# Tuning a nanobody against a nitrate reductase

One aspartate stood out on this patch of a nitrate reductase from a Rhodospirillaceae bacterium. It sat on a helix, and a loop of the starting nanobody curled around it, making hydrogen bonds from several positions at once.

The target sequence: MFSNPKKQNADHTNRVKALVRDIWGIDEGVVIMVSELKCYEDGCPELETVVVLMDEGAQPKTIKINKCLSEIDVKTISSHCPA

The starting nanobody: QVQLQESGGGSVQAGGSLKLSCAASGRTSSIRAYGWFRQAPGQDREFVATIFKAGTTYYADSVKGRFTISRDNAKNTGYLQMNSLKPEDTAVYYCAASVRRGSINEDEFQYWGQGTQVTVSS

Computed backbone of the complex, before any changes:
Amino acid sequence: MFSNPKKQNADHTNRVKALVRDIWGIDEGVVIMVSELKCYEDGCPELETVVVLMDEGAQPKTIKINKCLSEIDVKTISSHCPA
Amino acid sequence: QVQLQESGGGSVQAGGSLKLSCAASGRTSSIRAYGWFRQAPGQDREFVATIFKAGTTYYADSVKGRFTISRDNAKNTGYLQMNSLKPEDTAVYYCAASVRRGSINEDEFQYWGQGTQVTVSS
């Protein structure tokens, strides 16, 4: 896959943040962080997306999604809504 | 606390178009998502489309590119524009609303309309 797709990752990061905010109903004051972990090892094709919700005065909530950033869609975000 | 009323159903020939409306009343400010589902005779009810409060949309594969879901938050109304209709789109169409977080699963929608018949003849 692309080794350094900075613009594409930034676009997908913003897309995923927007999906999370709309689908999970996250207040504007909550910071949403989205990170992707790449794996180059033979037999390890998986990329993971980590979503962190940071609300002032509360412990961060971390949600791991076993999909690369470009594969995240509405169905993915809907099925991972935190309790 | 929320009531939904569908309208706009009817009969059309294949290739035609219909626009369904879903008027919400009651505690409409709590609506996070409008959903459309459909049920043909002898089949389970199936997901068609959903639209979230800020405009995020999701469609079943069988309707992508032909159907467009929209909402007017000021009028508390959801819409489903159905183009290029096929006989297999014949079903009772149900509007649904979720007041919790958004969802595409039937069991995450708390309020349902009575349904409106759509019939597509070949």
């Amino acid at each position: 896959m692309f080794s350094n797709p900075k613009k594409q990752n930034a676009d997908h990061t913003n897309r995923v943040k927007a999906l999370v905010r709309d689908i999970w109903g996250i207040d504007e004051g909550v910071v949403i962080m989205v990170s992707e972990l790449k794996c180059y090892e033979d037999g390890c094709p998986e990329l993971e997306t980590v979503v962190v919700l940071m609300d002032e005065g509360a412990q961060p909530k971390t949600i791991k999604i076993n999909k690369c950033l470009s594969e995240i869609d509405v169905k993915t975000i809907s099925s991972h809504c935190p309790a | 606390q929320v009531q939904l009323q569908e309208s706009g159903g009817g009969s059309v020939q294949a290739g035609g178009s219909l626009k369904l409306s879903c008027a919400a009343s009651g505690r409409t400010s709590s609506i996070r998502a409008y959903g459309w589902f459909r049920q043909a005779p002898g089949q389970d009810r199936e997901f068609v489309a959903t639209i979230f409060k800020a405009g995020t949309t999701y469609y079943a594969d069988s309707v992508k590119g032909r159907f467009t879901i929209s909402r007017d938050n000021a009028k508390n109304t959801g819409y489903l524009q159905m183009n290029s209709l096929k006989p297999e789109d014949t079903a009772v169409y149900y509007c649904a609303a979720s007041v919790r977080r958004g969802s595409i699963n039937e069991d995450e929608f708390q309020y349902w309309g009575q349904g409106t018949q759509v019939t597509v003849s070949s």

Every structure here was predicted, and each verdict on binding came from rating the modelled interface, with nothing measured. Residues are numbered sequentially along each chain, not by an antibody scheme.

That aspartate was the target's Asp22. Next to it lay Ile23 and Trp24, while a second helical stretch supplied Val74, Lys75 and Ser78, with Cys81 in the loop beyond. The nanobody met this surface with two of its binding loops, CDR2 and CDR3. A script chose the mutations, and each variant was built on and compared with the best design so far, called the parent.

1. The first mutation was Gly102 to Trp, in CDR3, where the glycine shared a backbone-to-backbone hydrogen bond with the target's Ile23. It was computed to be strongly unfavorable, and the nanobody could no longer be placed on the target with confidence. Glycine lets a main chain approach its partner very closely, so the likely problem was a lack of room for the large indole ring.

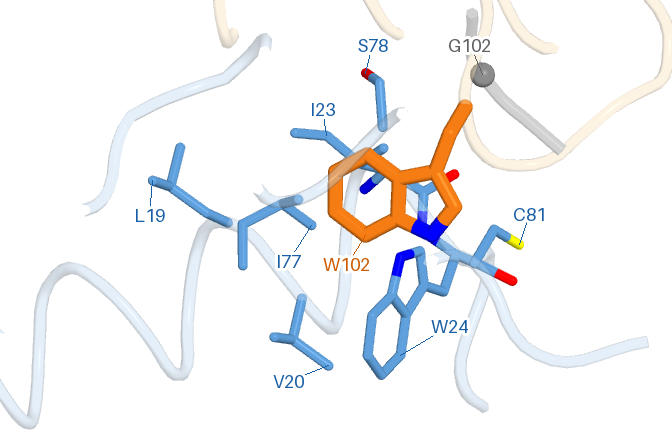
Gly102 to Trp, laid onto the parent's pose near target Ile23, Trp24 and Ser78, with the old side chain gray, the new one orange and target residues blue. Dashes in these pictures mark polar contacts in a single prediction; only those that persist from model to model count as bonds in the text.

2. Next door, the mutation was Arg101 to Phe. The arginine rested against the target's Trp24 and Cys81, hydrogen bonded to the backbone of Trp24, Pro82 and Ala83, and lay near the like charge of target Lys61. The swap was computed to be about neutral, so the parent stayed. Phenylalanine kept only the packing on Trp24 and Cys81. Either that packing mattered most, or relief from charge repulsion offset the lost bonds.

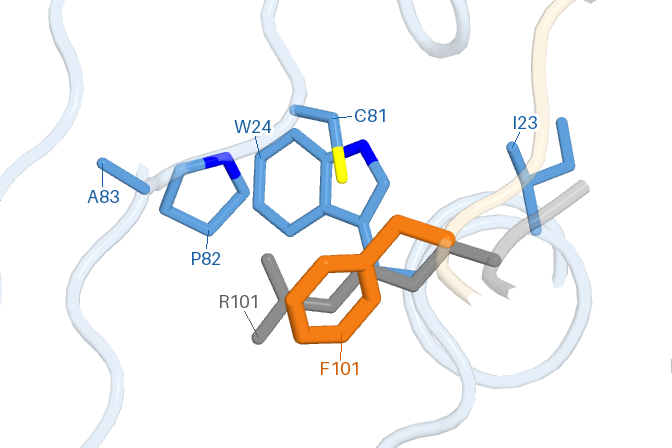
Arg101 to Phe, beside target Trp24, Cys81, Pro82 and Ala83.

3. In CDR2, Tyr58 to Gly removed a ring that lay across the target's Val74 and Lys75. The computed effect was unfavorable. Glycine only grazed Val74, which suggested that the ring had usefully covered the valine and the hydrocarbon stem of the lysine.

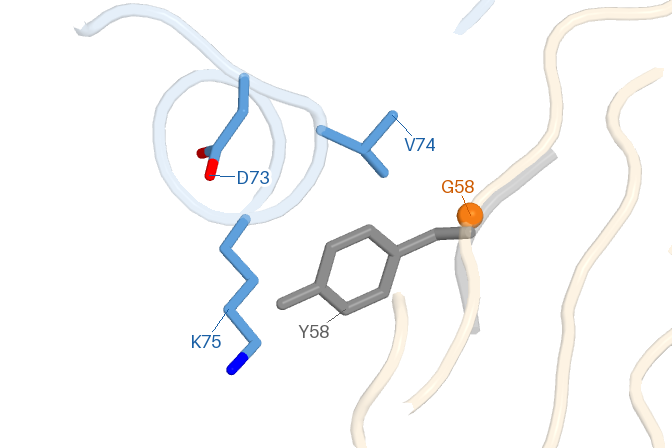
Tyr58 to Gly, with target Asp73, Val74 and Lys75.

4. Asn105 to Glu changed a CDR3 residue that had no consistent contact with the target. This mutation was computed to be favorable, and the variant became the parent. The glutamate found no regular partner either, and the nanobody's Arg101 lost its hydrogen bond to the backbone of target Pro82. The contacts did not explain the gain.

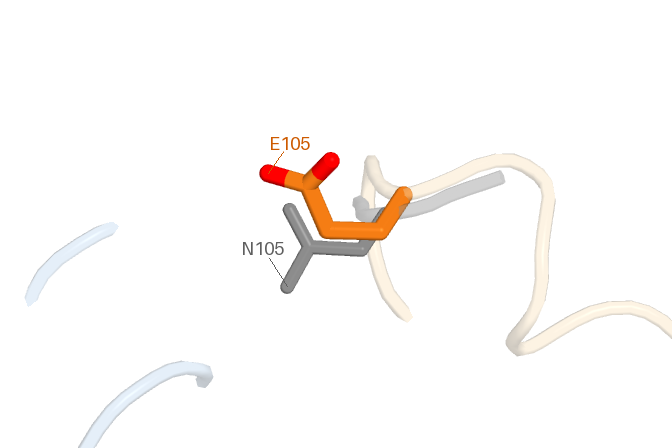
Asn105 to Glu, with no target residue near enough to be drawn.

5. Two CDR2 mutations came together, Phe52 to Leu and Thr56 to Ile. Both old residues leaned on the target's Ile23, and the threonine also lay against Asp22, hydrogen bonding to it through backbone and side chain. The pair was computed to be highly unfavorable, with no reliable binding arrangement. Isoleucine lacks threonine's hydroxyl and leucine lacks phenylalanine's flat face, so either loss, or both, could have been responsible.

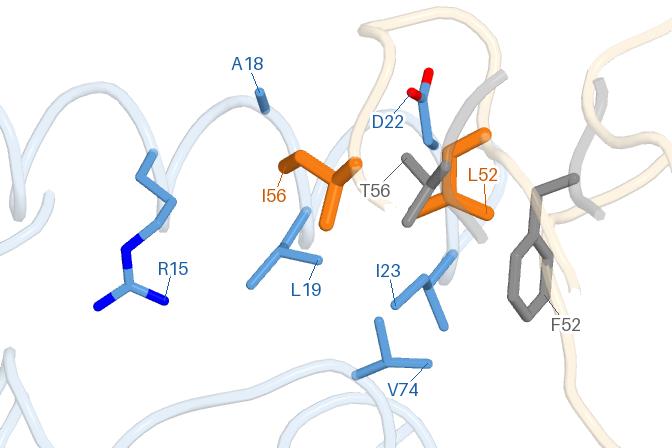
Thr56 to Ile and Phe52 to Leu, near target Leu19, Asp22, Ile23 and Val74.

6. This variant combined Arg32 to Lys, in CDR1, with Phe52 to Tyr. The arginine just brushed the target's Gly25, and the phenylalanine sat on Ile23. The result was computed to be strongly unfavorable. Yet both contacts survived, and the tyrosine even added a hydrogen bond to target Ser78, so the contacts offered no clear cause. Burying a hydroxyl may have cost more than the bond repaid, but neither mutation was tested alone.

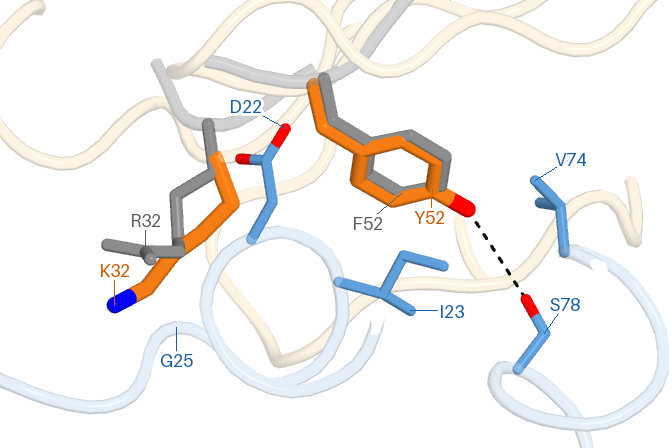
Phe52 to Tyr and Arg32 to Lys, with target Ile23, Gly25 and Ser78.

7. Arg32 to Val was paired with Tyr58 to Arg, altering the light touch on the target's Gly25 and the ring over Val74 and Lys75. Together they were computed to be unfavorable by a wide margin, and no trustworthy pose emerged. A flexible, positive side chain would plausibly be a poor substitute for a ring beside Lys75, although the valine may have contributed too.

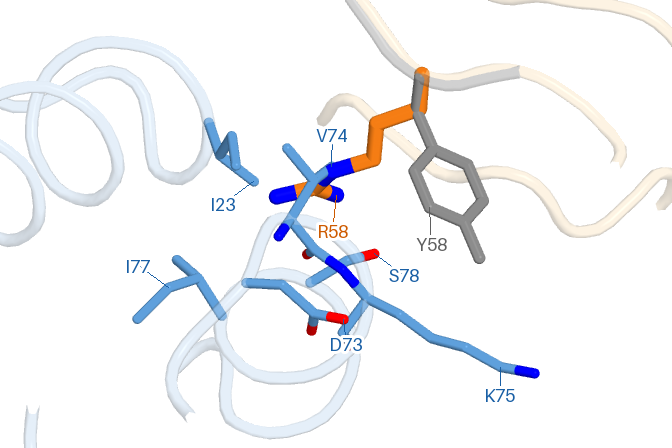
Tyr58 to Arg, laid onto the parent's pose near target Val74, Lys75 and Ser78.

8. Gly102 to Glu returned to the CDR3 glycine, which in this parent made only glancing contact with the target's Ile23 and Ser78. The mutation was computed to be very unfavorable, and the prediction failed to settle on a confident complex. Glutamate and tryptophan have little in common chemically, so the shared trouble was probably adding a sizable side chain here.

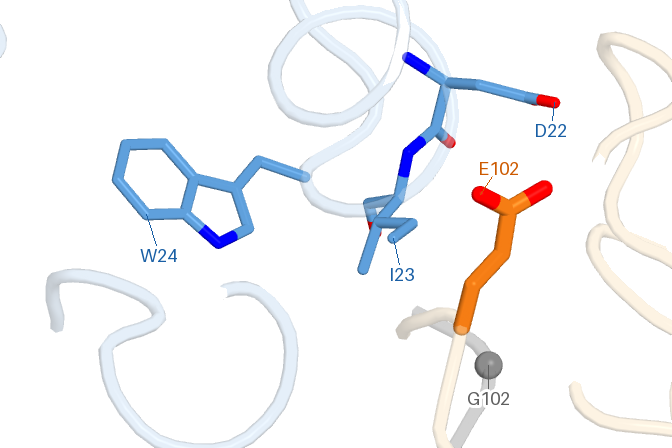
Gly102 to Glu, laid onto the parent's pose beside target Asp22, Ile23 and Trp24.

9. Phe52 to Tyr appeared again, now with Tyr58 to His. In the parent, the first ring covered the target's Ile23 and the second covered Val74 and Lys75. The computed outcome was strongly unfavorable. Tyr52 stayed on Ile23, while the smaller histidine held Val74 but lost Lys75. Every variant that replaced Phe52 had fared badly, hinting at a need for its nonpolar ring, though each carried a second mutation.

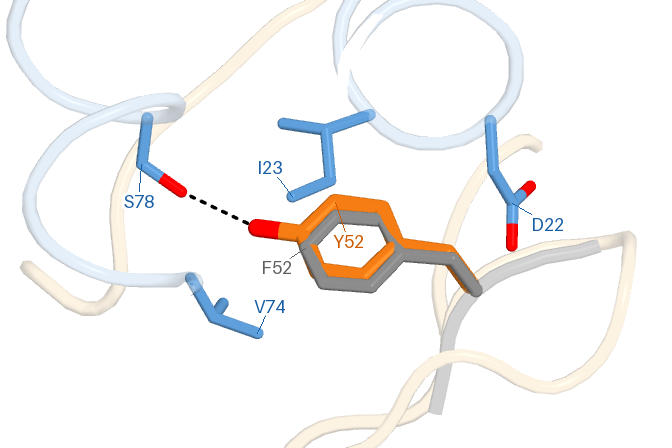
Phe52 to Tyr, among target Asp22, Ile23, Val74 and Ser78.

10. Lys53 to Arg, in CDR2, came with Glu108 to Gln, in CDR3. The lysine's backbone hydrogen bonded to the target's Asp22, and the glutamate skimmed Ser78. This variant was computed to be roughly equivalent to the parent and was not kept. Both contacts persisted, as might be expected when similar side chains are exchanged at a backbone contact and a peripheral one.

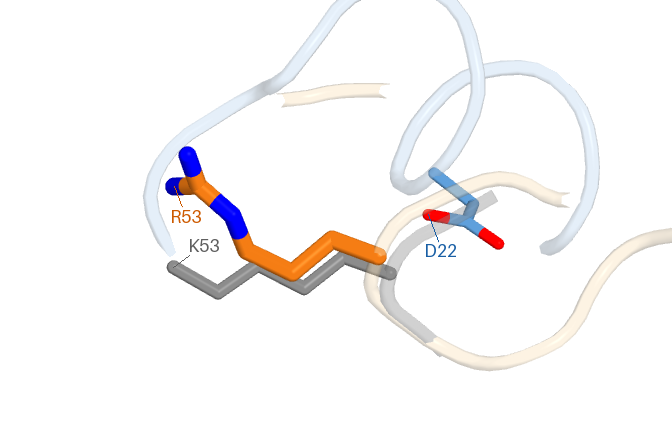
Lys53 to Arg, next to target Asp22.

11. Gly102 to Tyr put a phenol ring where the glycine lightly touched the target's Ile23 and Ser78. It was computed to be sharply unfavorable. A pose was obtained this time, but the tyrosine merely grazed Ile23, Ser78 and Cys81. As with tryptophan and glutamate, the loop seemed to need glycine's small size or its unusual backbone freedom.

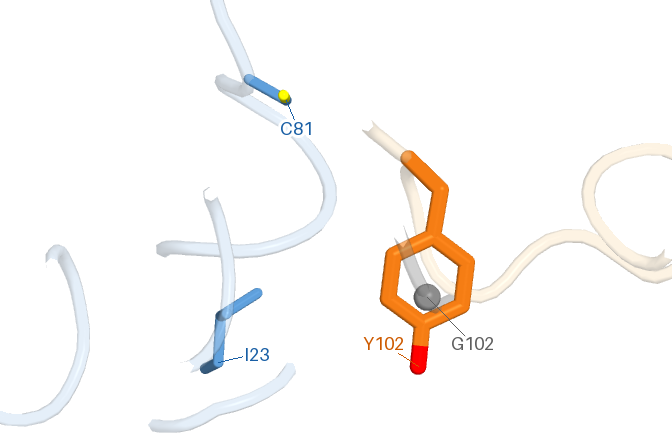
Gly102 to Tyr near target Ile23 and Cys81, with the parent laid onto the variant's pose.

12. Lys53 to Asn was a lone mutation at a residue whose backbone bonded to the target's Asp22. The change was computed to be unfavorable, even though that hydrogen bond remained. Since arginine had been tolerated, a long, positive side chain may have helped through general attraction to the aspartate, but no direct side-chain contact showed this.

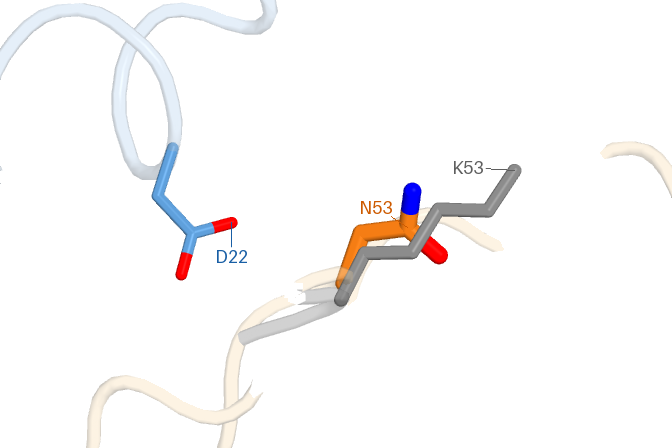
Lys53 to Asn, with target Asp22.

13. One position along came Ala54 to Leu. The alanine nestled against the target's Asp22 and gave it a backbone hydrogen bond. Leucine was computed to be favorable and joined Glu105 in the new parent. It kept both interactions, and over in CDR3, Arg101 regained its bond to the backbone of target Pro82. The larger side chain perhaps fitted more snugly against Asp22 or slightly adjusted how the nanobody sat.

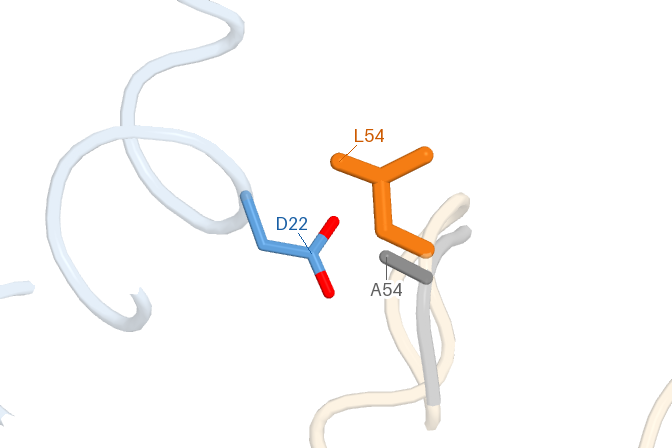
Ala54 to Leu, beside target Asp22.

14. Gly55 to Leu altered another CDR2 residue that reached the target's Asp22 through its backbone. The computed effect was essentially neutral, and the parent kept its glycine. Leucine made the same hydrogen bond and added no packing, so its side chain probably pointed into free space. Unlike Gly102, this glycine could be replaced.

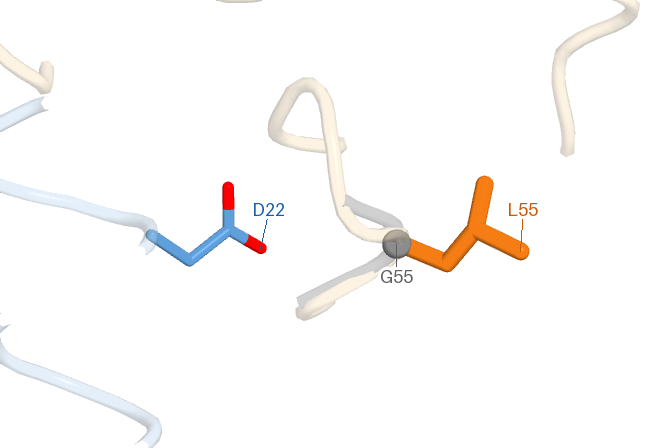
Gly55 to Leu, near target Asp22.

15. In CDR3, Ile104 to Asn replaced a side chain that pressed against the target's Lys75 and Ser78. This one was computed to be unfavorable. Asparagine retained only Lys75. Elsewhere, the nanobody's Phe52 picked up target Val74, and its Arg101 traded a bond to the backbone of Pro82 for one to that of Ser78. Those adjustments apparently did not make up for the loss of a nonpolar side chain against the helix.

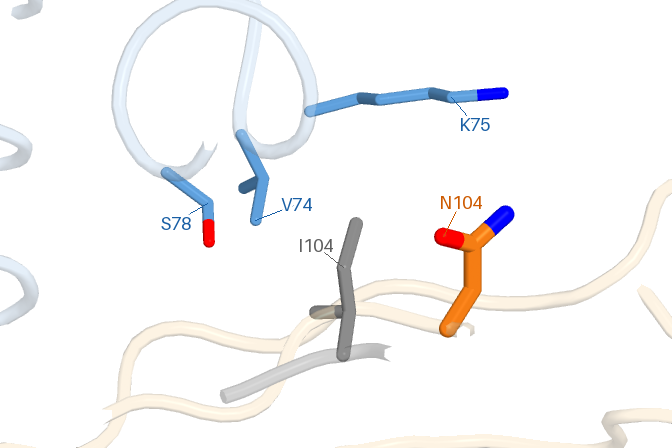
Ile104 to Asn, with target Val74, Lys75 and Ser78.

16. Leu54 to Phe was combined with Arg101 to Glu. The leucine lay against and bonded to the target's Asp22, while the arginine covered Trp24 and Cys81 and bonded to the backbone of Trp24 and Pro82. The combination was computed to be unfavorable. Phe54 preserved the Asp22 contacts, and Glu101 kept the packing without the hydrogen bonds. Phe101 had shed those bonds harmlessly, so likelier causes were a carboxylate on a nonpolar patch or too much bulk at position 54.

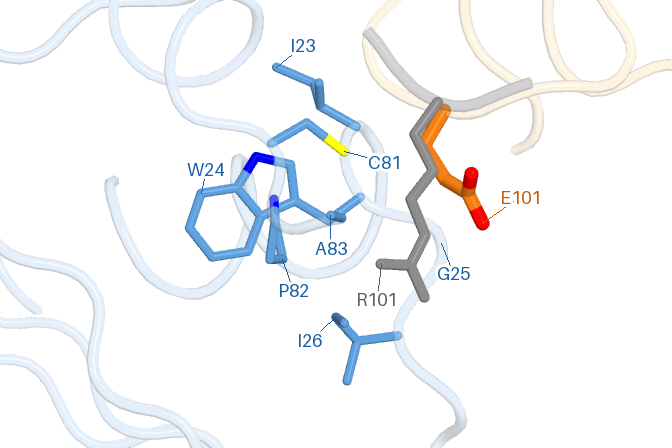
Arg101 to Glu, among target Trp24, Cys81, Pro82 and Ala83.

17. Thr57 to Ile, in CDR2, accompanied Ile104 to Leu. The threonine scarcely reached the target's Val74, and Ile104 rested on Lys75 and Ser78. The pair was computed to make little difference and was not carried forward. The contacts at both positions were unchanged. Set beside the asparagine result, this suggested that nonpolar character mattered more at position 104 than exact branching.

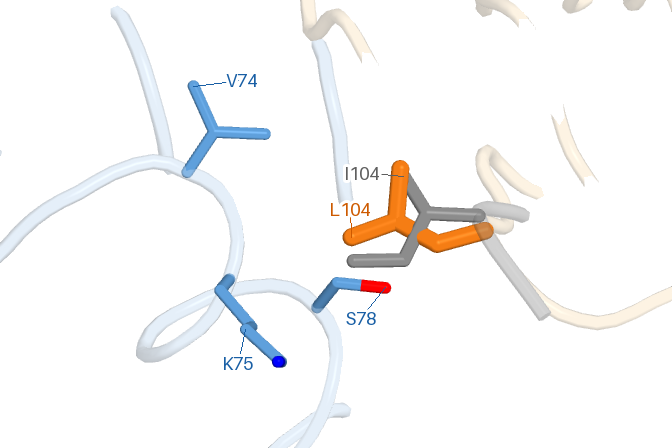
Ile104 to Leu, beside target Val74, Lys75 and Ser78.

18. Arg101 to Pro and Ser103 to Ala changed both neighbors of Gly102. The arginine lay on the target's Trp24 and Cys81 and bonded to the backbone of Trp24 and Pro82, while the serine brushed Ser78. This variant was computed to be favorable and became the parent. Proline kept the packing without the hydrogen bonds, and alanine had no lasting target contact. Proline may have stiffened the loop in a useful shape, but the credit could not be divided between the two mutations.

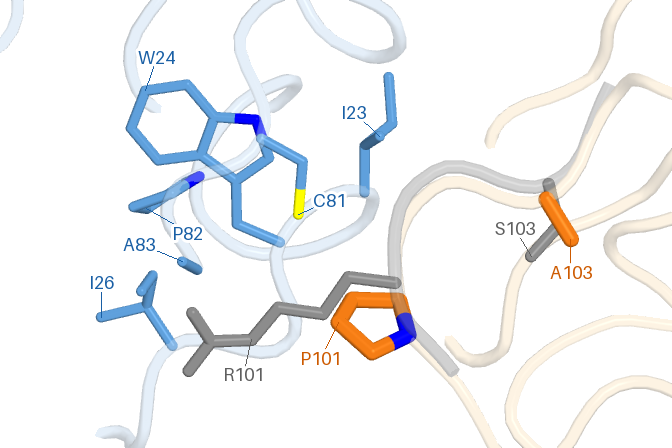
Arg101 to Pro and Ser103 to Ala, near target Ile23, Trp24 and Cys81.

That last variant was the best design overall: QVQLQESGGGSVQAGGSLKLSCAASGRTSSIRAYGWFRQAPGQDREFVATIFKLGTTYYADSVKGRFTISRDNAKNTGYLQMNSLKPEDTAVYYCAASVRPGAIEEDEFQYWGQGTQVTVSS

It carried Ala54 to Leu, Arg101 to Pro, Ser103 to Ala and Asn105 to Glu. Together these were computed to be strongly favorable relative to the starting nanobody, and the interface was predicted with confidence.

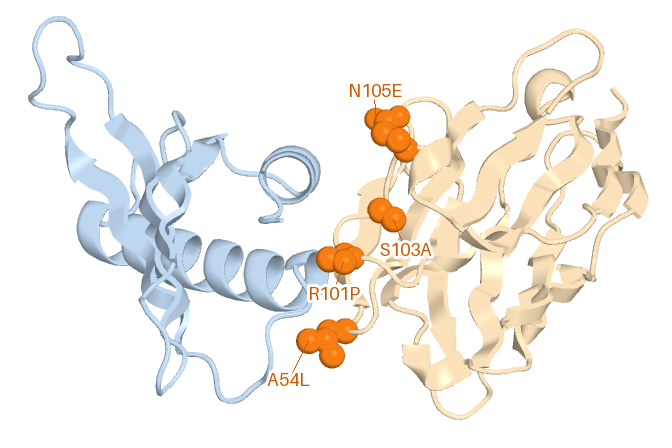
The whole final complex, with the target pale blue, the nanobody pale orange and the side chains that differ from the start as orange spheres.

The predictions favored a binder that cradled the target's Asp22 with backbone hydrogen bonds from positions 53 to 56, backed by the hydroxyl of Thr56. Within that loop, position 53 did better with lysine or arginine than with asparagine, position 54 preferred leucine to alanine, and position 55 accepted glycine or leucine. Two rings flanked the loop, Phe52 on the target's Ile23 and Tyr58 across its Val74 and Lys75.

In CDR3, the predictions favored glycine at 102, whose backbone in the final model bonded to the target's Ile23 and Ser78. Position 101 covered target Trp24 and Cys81 and could do without arginine's hydrogen bonds, with proline there in the best design. Position 104 suited isoleucine or leucine against the helix at target Ser78, and glutamate was preferred to asparagine at 105 for no visible reason.

The clearest thing to avoid, for predicted binding, was a large or charged side chain at 102, followed by stripping the ring from 58 or putting asparagine at 53 or 104. Replacing Phe52 or Thr56, or placing an acid at 101, also looked risky, although those warnings rested only on paired mutations.